# Substitutions in a minibinder against an anti-anti-sigma factor

The target, an anti-anti-sigma regulatory factor (possibly a single domain of it): MATADFKHLEVSMVKEVAVVEIVSKDLRGPDLALELGAELTTVAGQEWAKQLLLNFRHVRFLSSTGFAVLAKLLNDAKATGQEVKLCELDPDVRIGADIIGLSKYVDIHDHESAALKAFKD

The starting binder, 66 residues long: DYYDRIGKGEEPRELAEVLKEFLGRLIEYLRENPGHNRRVRRIAEQFRKDFEEFLEYIKSLKEAEN

Backbone model:
């Protein structure tokens, strides 16, 4: 699979779950948010990405545009039956998710291991 | 709900509509949580600035198209 050239992502498989680590610390600006969105869309379109875990451990800042990209990804996943979960959000990023109501719409876990166990077999 | 609605339309226009919805939720959140939580207010103000920046960016892409 030719996903090794991502600028913002590192992707690995843990059993049937595609674990997507967002490696960029600071995704300020609408251009960076759109780049992230394009890369996430590429991953979400793969046959092996039926269960997708986004890990935010390195992300210190996510703009409202970044959240909008994420919301679109989640909405598209719901339409196709793709499972998407988030984990390891910085406290400030989590507050942003709470403000816009995203945290009531998607499973968010404190640790990657807990998130992995939550996926359906 | 509004997450179901954002799956429509063209990509940049879809994001603009999602961001408009986020601003509505932001205003509602601040009205329902009228504390002096500086951290929440700072993040809310940043979201407004992010939206304005996005609109300017989209405008600049359209002008550069030709």
């Amino acid at each position: 699979m030719a996903t090794a050239d991502f600028k913002h992502l590192e992707v690995s498989m843990v059993k049937e779950v595609a674990v997507v680590e967002i490696v960029s610390k600071d995704l300020r600006g609408p251009d960076l948010a759109l780049e992230l969105g394009a890369e996430l869309t590429t991953v979400a379109g793969q046959e092996w990405a039926k269960q997708l875990l986004l890990n935010f451990r390195h992300v210190r800042f996510l703009s409202s545009t970044g959240f909008a990209v994420l919301a679109k990804l989640l909405n598209d996943a719901k339409a196709t039956g793709q499972e998407v979960k988030l984990c390891e959000l910085d406290p400030d990023v989590r507050i942003g998710a709470d403000i816009i109501g995203l945290s009531k719409y998607v499973d968010i876990h404190d640790h990657e291991s807990a998130a992995l166990k939550a996926f359906k077999d | 709900d509004y997450y179901d609605r954002i799956g429509k339309g063209e990509e940049p226009r879809e994001l603009a509509e999602v961001l408009k919805e986020f601003l509505g939720r932001l205003i509602e959140y601040l009205r329902e949580n009228p504390g002096h939580n500086r951290r929440v207010r700072r993040i809310a103000e940043q979201f407004r600035k992010d939206f304005e920046e996005f609109l300017e960016y989209i405008k600049s892409l359209k002008e550069a198209e030709n």

The site is mostly helical. On the target, S64, T65, F67, A68, V69, A71 and K72 form one helical stretch, preceded by a loop from F61 to S63. A second stretch offers the acidic D92 along with I95, G96, I99 and I100, and a third contributes P30, D31 and L34. The binder has three helices and meets this surface mainly with helices 2 and 3.

All structures and binding effects described here come from computation, not from measurement. Each design is compared with the working design, meaning the best one up to that point.

## Along the helical faces of the site

What does R39L, in binder helix 3, do to the starting design?

Result: The substitution is computed to be unfavorable. R39 forms a salt bridge with target D92 and rests against I95. With leucine, the binder cannot be placed reliably, so its new contacts are unknown. Losing the charge pair is a plausible cause, and R39 stays.

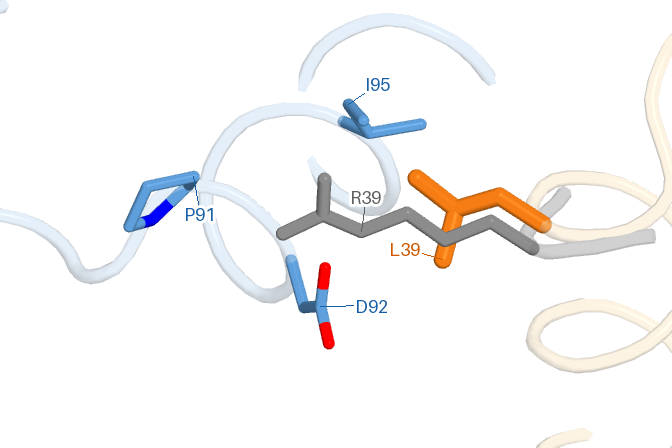
R39L near target P91, D92 and I95, with the old side chain gray, the new one orange and the target's residues blue. Here and below, any dashes link polar atoms that lie close in one sampled model; the text counts only contacts that most of the models share.

How does V18I fare in binder helix 2?

Result: This design is predicted to bind more tightly. Valine touches only target A68, whereas isoleucine also reaches K72. The extra carbon probably adds useful nonpolar contact, enough to outweigh binder Y3 losing its contact with target A71 and its hydrogen bonds to N75 and L102. V18I enters the working design.

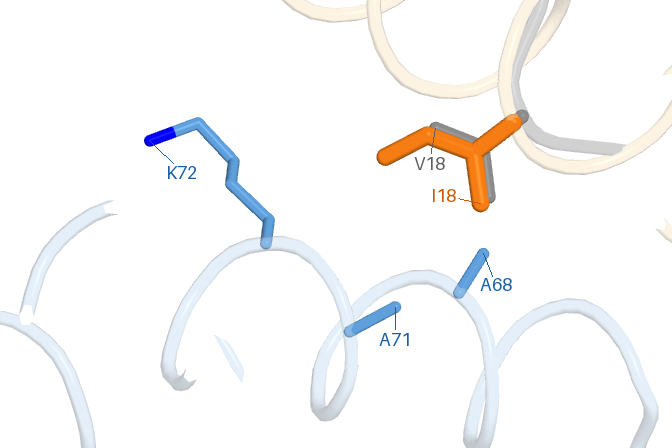
V18I beside target A68, A71 and K72.

What follows when Y57F removes a hydroxyl from binder helix 3?

Result: The prediction is essentially unchanged. Both rings lie against target P30, D31 and L34, which suggests that the hydroxyl contributes little. Binder E53 gains contact with target P30 to no evident benefit, and the working design keeps Y57.

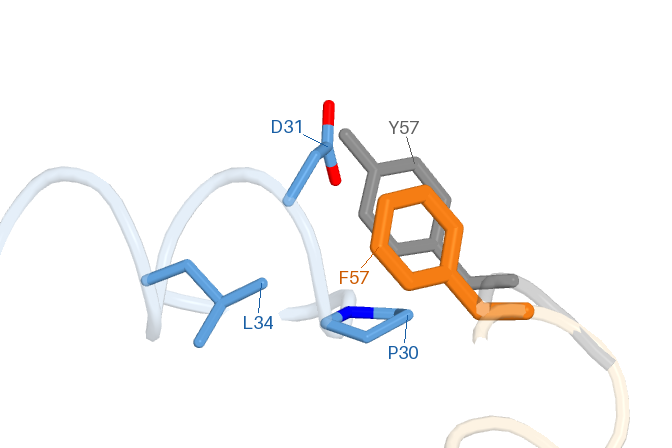
Y57F with target P30, D31 and L34.

What is the effect of F47A, in the middle of binder helix 3?

Result: The modelled interface deteriorates sharply. The phenyl ring sits among target S64, F67, G96 and I100, and alanine retains only the backbone hydrogen bond to S64, probably leaving a cavity. Elsewhere, binder R42 loses its salt bridge to target D92, while binder F54 picks up target L34. F47 is kept.

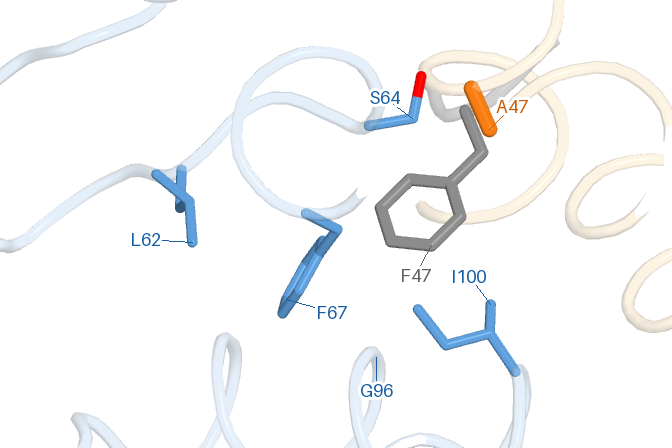
F47A among target L62, S64, F67, G96 and I100.

## Binder helix 2 and the neighboring helix 1

How does the interface respond to R25N in binder helix 2?

Result: R25N outperforms the working design in silico and is carried forward with V18I. Like arginine, asparagine touches target I100 and hydrogen bonds to its backbone. A shorter, less flexible side chain may make that bond at a lower cost. Nearby, target I99 gains contact with binder F47 and largely loses it with binder L26.

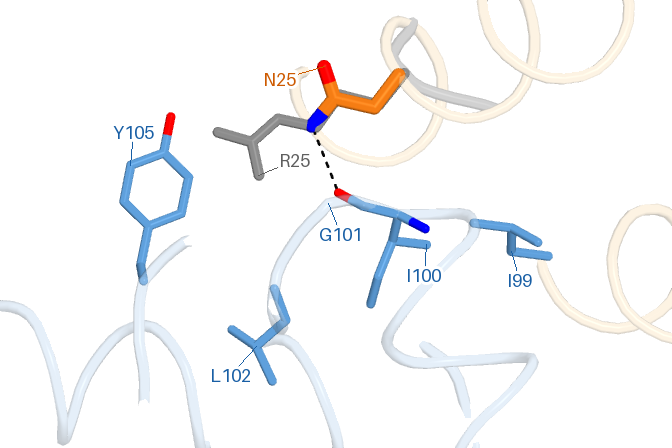
R25N near target I99, I100, G101, L102 and Y105.

What happens when L19F places a ring on the same helix?

Result: The design is predicted to bind much more weakly. Both side chains meet target S64, T65 and A68, while target I99 trades binder F47 for L26. The contacts alone do not account for so large a drop, but the rigid ring may be too bulky for this close approach to the target helix. L19 remains.

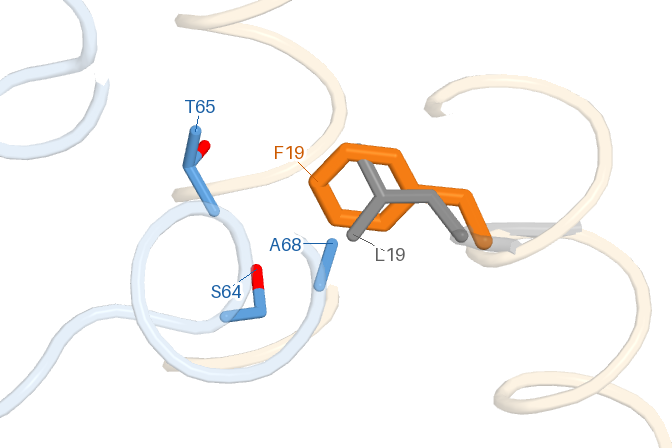
L19F against target S64, T65 and A68.

What does the polar substitution I18T do in the binder?

Result: It is expected to hurt, so I18 is retained. In the working design, isoleucine spans target A68, A71 and K72, but threonine reaches only A68. Binder L15 also loses target K72, and binder F22 loses target A71. Taken with valine, this suggests that the position rewards nonpolar reach.

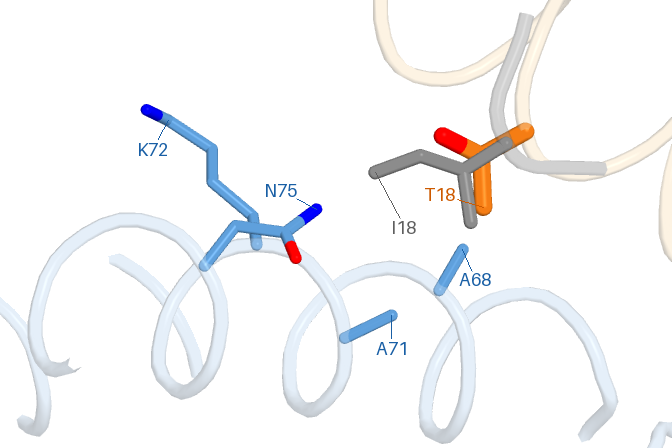
I18T beside target A68, A71, K72 and N75.

How does the charge reversal R5E play out in binder helix 1?

Result: It is computed to be neutral. R5 lies near target K72, another positive charge, whereas glutamate makes no lasting contact with the target. Any repulsion removed appears too weak to matter, and the working design keeps R5.

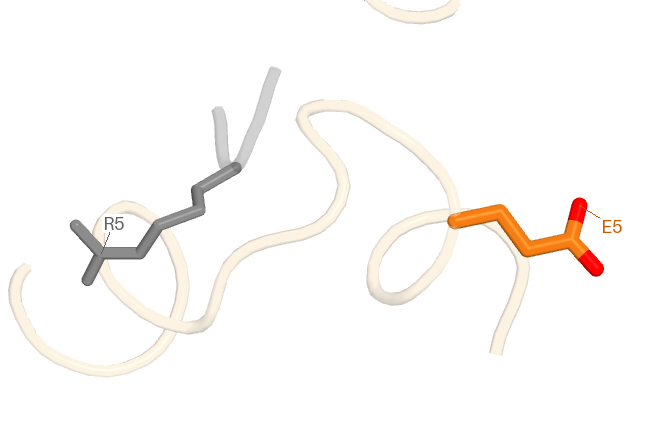
R5E, with the old binder laid onto the new pose and no target residue close enough to draw.

What comes of F22L, which swaps a ring for an aliphatic side chain in binder helix 2?

Result: Predicted binding stays about the same. Phenylalanine contacts target F67, A68, A71 and I100, and leucine keeps all but A71. Binder I18 also loses target A71, while binder L26 and F54 gain target I99 and L34, respectively. An aromatic ring seems dispensable here, but with no gain, F22 stays.

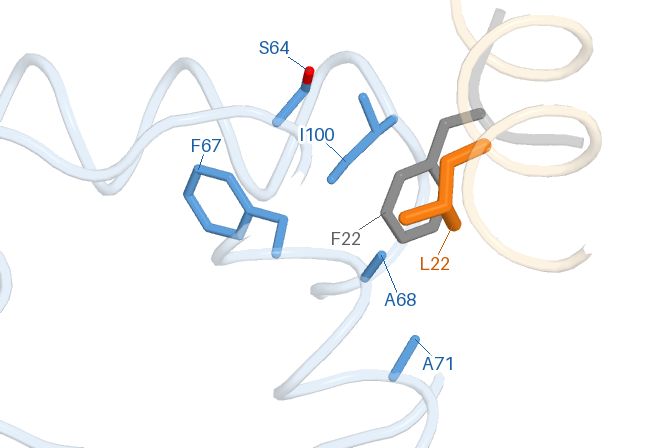
F22L among target S64, F67, A68, A71 and I100.

And what of F22I at the same position?

Result: This design underperforms by a wide margin in silico and is set aside. Isoleucine touches target F67, A68 and I100, with the same changes elsewhere as leucine, so the contacts do not explain the difference. Unlike leucine and phenylalanine, isoleucine branches next to the backbone, a shape that may fit this particular spot poorly.

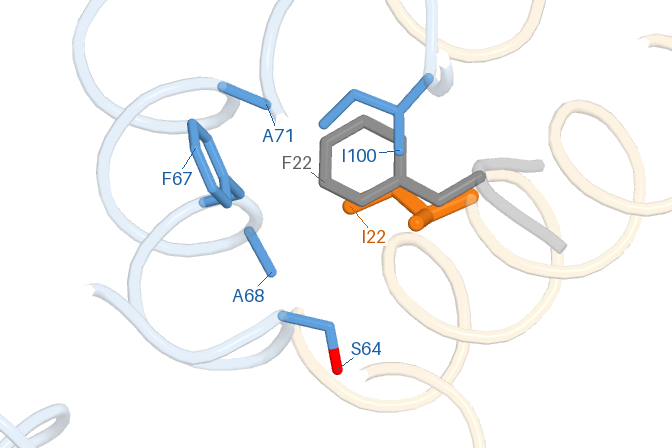
F22I among target S64, F67, A68, A71 and I100.

What does I6L do in binder helix 1?

Result: The modelled interface holds level. Although I6 touches target A71 and N75 in the starting complex, it has no persistent partner in the working design, and neither does leucine. That probably explains the indifference, and the substitution is not adopted.

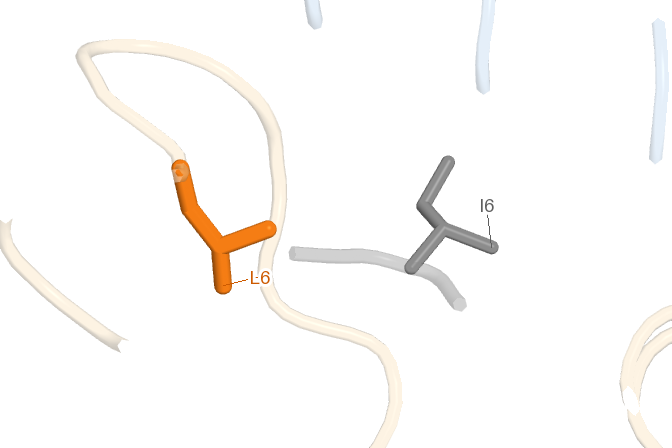
I6L, with the old binder laid onto the new pose and no target residue near enough to show.

## Around target I99, F67 and P30

How does Y29W fare toward the end of binder helix 2?

Result: It is computed to be strongly unfavorable. Either ring leans on target I99. Binder V40 gains target I95, and binder I18 loses target A71, modest changes for such a large effect. The bigger indole may be hard to accommodate, and it lacks the tyrosine hydroxyl. Y29 is kept.

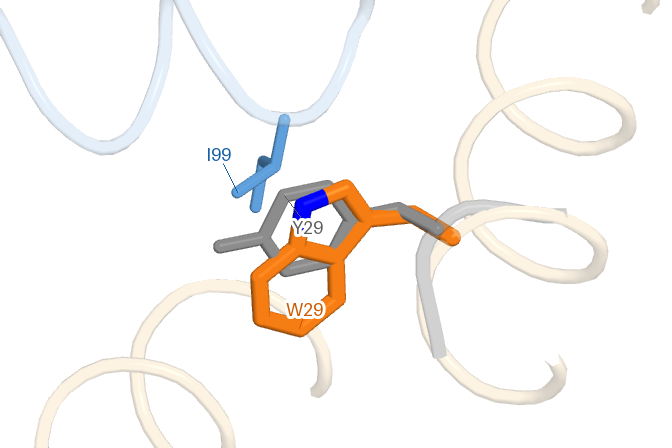
Y29W next to target I99.

What happens when F47Y adds a hydroxyl in binder helix 3?

Result: The substitution is expected to hurt badly, and F47 stays. Tyrosine keeps target F67 and G96, adds F61 and hydrogen bonds to the L62 backbone, but gives up S64, I99 and I100. The whole binder shifts, with its E11, L19 and R39 losing contacts and its L26 and V40 gaining some. The pocket apparently cannot take the hydroxyl without rearranging the interface, and the new hydrogen bond does not compensate.

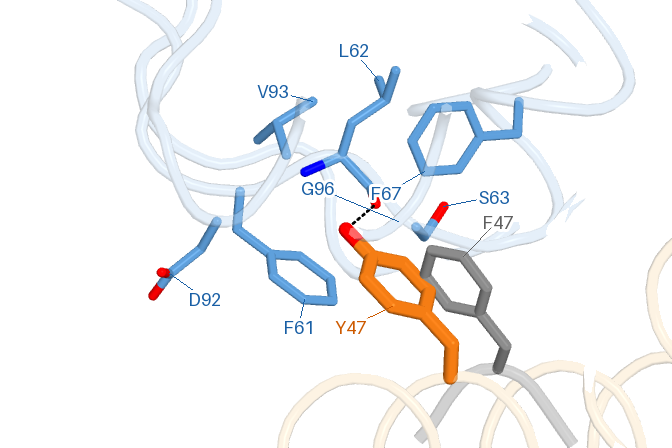
F47Y with target F61, L62, S63, F67, D92, V93 and G96.

What is the effect of Y57L, farther along binder helix 3?

Result: The two designs perform alike in silico. Leucine holds target P30 and D31 but not L34. Among other small adjustments, binder D50 exchanges its hydrogen bond to the target S64 backbone for bonds to the S64 side chain and T65 backbone. A ring seems optional at binder position 57, though Y57 remains.

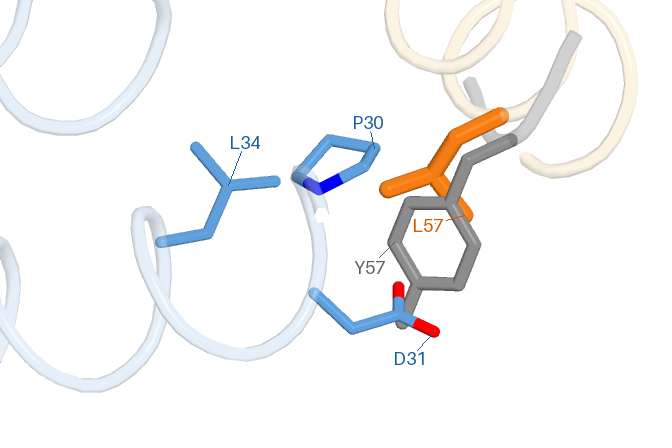
Y57L with target P30, D31 and L34.

What follows when L26I moves a side-chain branch in binder helix 2?

Result: The modelled interface improves. Leucine only grazes target I99, whereas isoleucine settles against both I99 and I100. Fuller coverage of this hydrophobic pair probably outweighs the contact lost between binder I18 and target A71. L26I joins V18I+R25N in the working design.

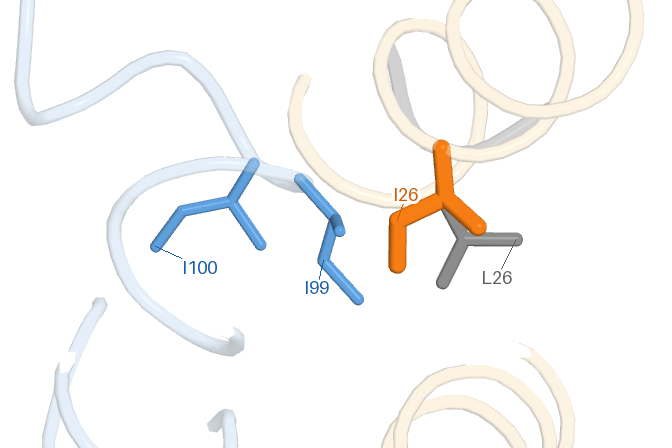
L26I against target I99 and I100.

How does Y57F behave now that the binder carries I26?

Result: Once again, predicted binding hardly moves. Phenylalanine covers target P30, D31 and L34 just as tyrosine does, and binder F54 adds contact with target L34. The hydroxyl still appears unimportant, and the working design is unchanged.

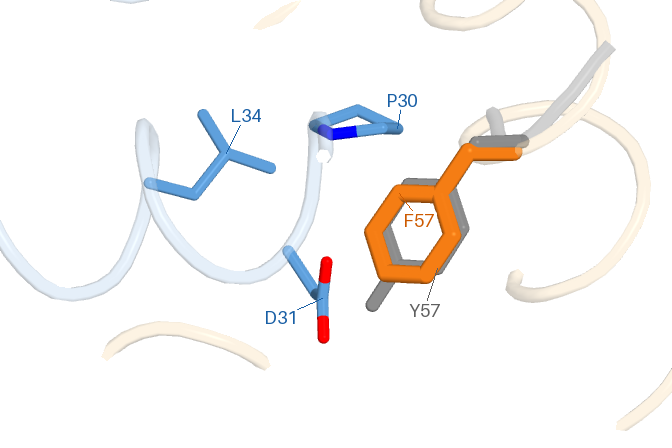
Y57F beside target P30, D31 and L34.

What does the same exchange do in binder helix 2, as Y29F?

Result: This design is predicted to bind more weakly, so Y29 stays. Both rings touch target I99 and nothing changes elsewhere, leaving no explanation in the contacts. Since tryptophan also falls short, tyrosine's combination of size and polar tip may suit the position.

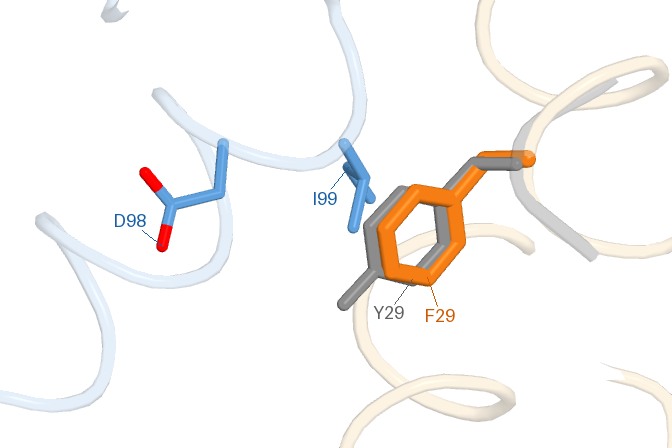
Y29F near target D98 and I99.

## The binder's first loop and the center of the site

What comes of G9L, in the loop between binder helices 1 and 2?

Result: It is expected to make little difference. Neither glycine nor leucine stays in contact with the target, so the added hydrophobic side chain presumably has nothing there to cover. G9 is retained.

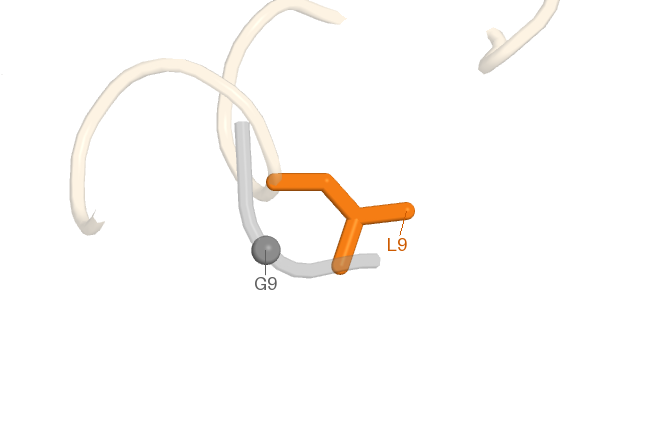
G9L, with no target residue close enough to draw.

How does F47A fare in a binder that carries V18I+R25N+L26I?

Result: It underperforms heavily in silico, as it does in the earlier background. Alanine preserves the backbone hydrogen bond to target S64 but loses the ring's contacts with S64, F67, G96, I99 and I100. Binder R39, Q46 and Y57 also part from target I95, F61 and D31, respectively. The changes in helix 2 evidently cannot replace this ring, and F47 is kept.

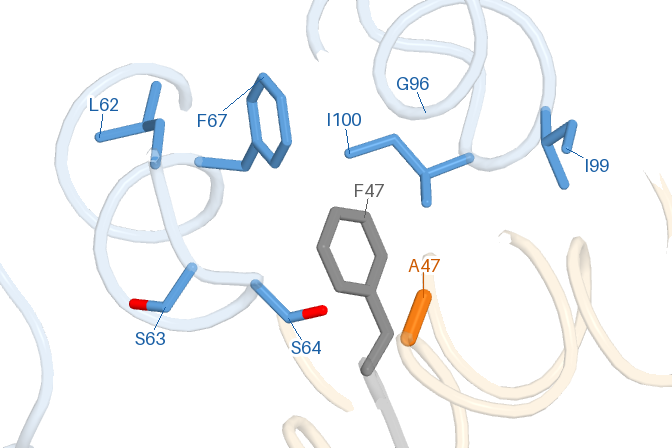
F47A among target L62, S63, S64, F67, G96, I99 and I100.

## What this target wants from a binder

The best design overall is V18I+R25N+L26I. It is predicted to bind much more tightly than the starting binder, and its interface is modelled with confidence.

Its sequence: DYYDRIGKGEEPRELAEILKEFLGNIIEYLRENPGHNRRVRRIAEQFRKDFEEFLEYIKSLKEAEN

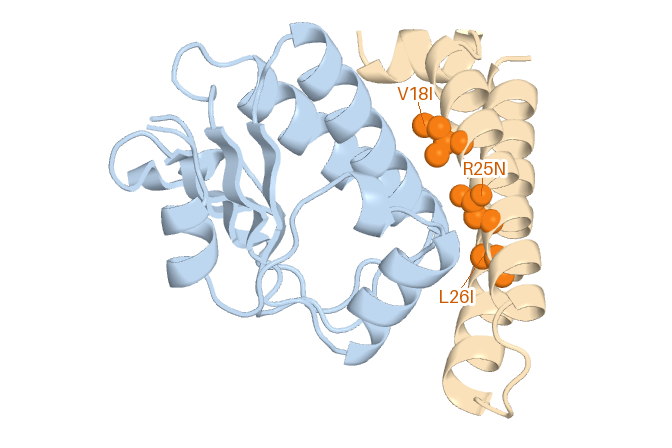
The final complex, with the target pale blue, the binder pale orange and the side chains that differ from the start as orange spheres.

The predictions favor a closely fitted hydrophobic center. Binder position 47 needs phenylalanine against target F67, G96, I99 and I100, as both trimming it to alanine and adding a hydroxyl carry large penalties. Beside it, binder position 19 prefers leucine to phenylalanine, and position 22 accepts phenylalanine or leucine but not isoleucine.

The computed gains all lie on binder helix 2. Isoleucine suits position 18, facing target A68 and K72, and position 26, facing target I99 and I100. At binder position 25, asparagine is favored over arginine for the hydrogen bond to the target I100 backbone. The predictions also favor keeping binder Y29 against target I99 and binder R39 paired with target D92, so tryptophan or phenylalanine at 29 and leucine at 39 are best avoided, as is threonine at 18.

There is more freedom at binder position 57, where tyrosine, phenylalanine and leucine perform alike, and the substitutions at 5, 6 and 9 have little computed effect. In the center, the predictions favor choosing side chains by exact shape, because residues that touch the same target partners can fare very differently.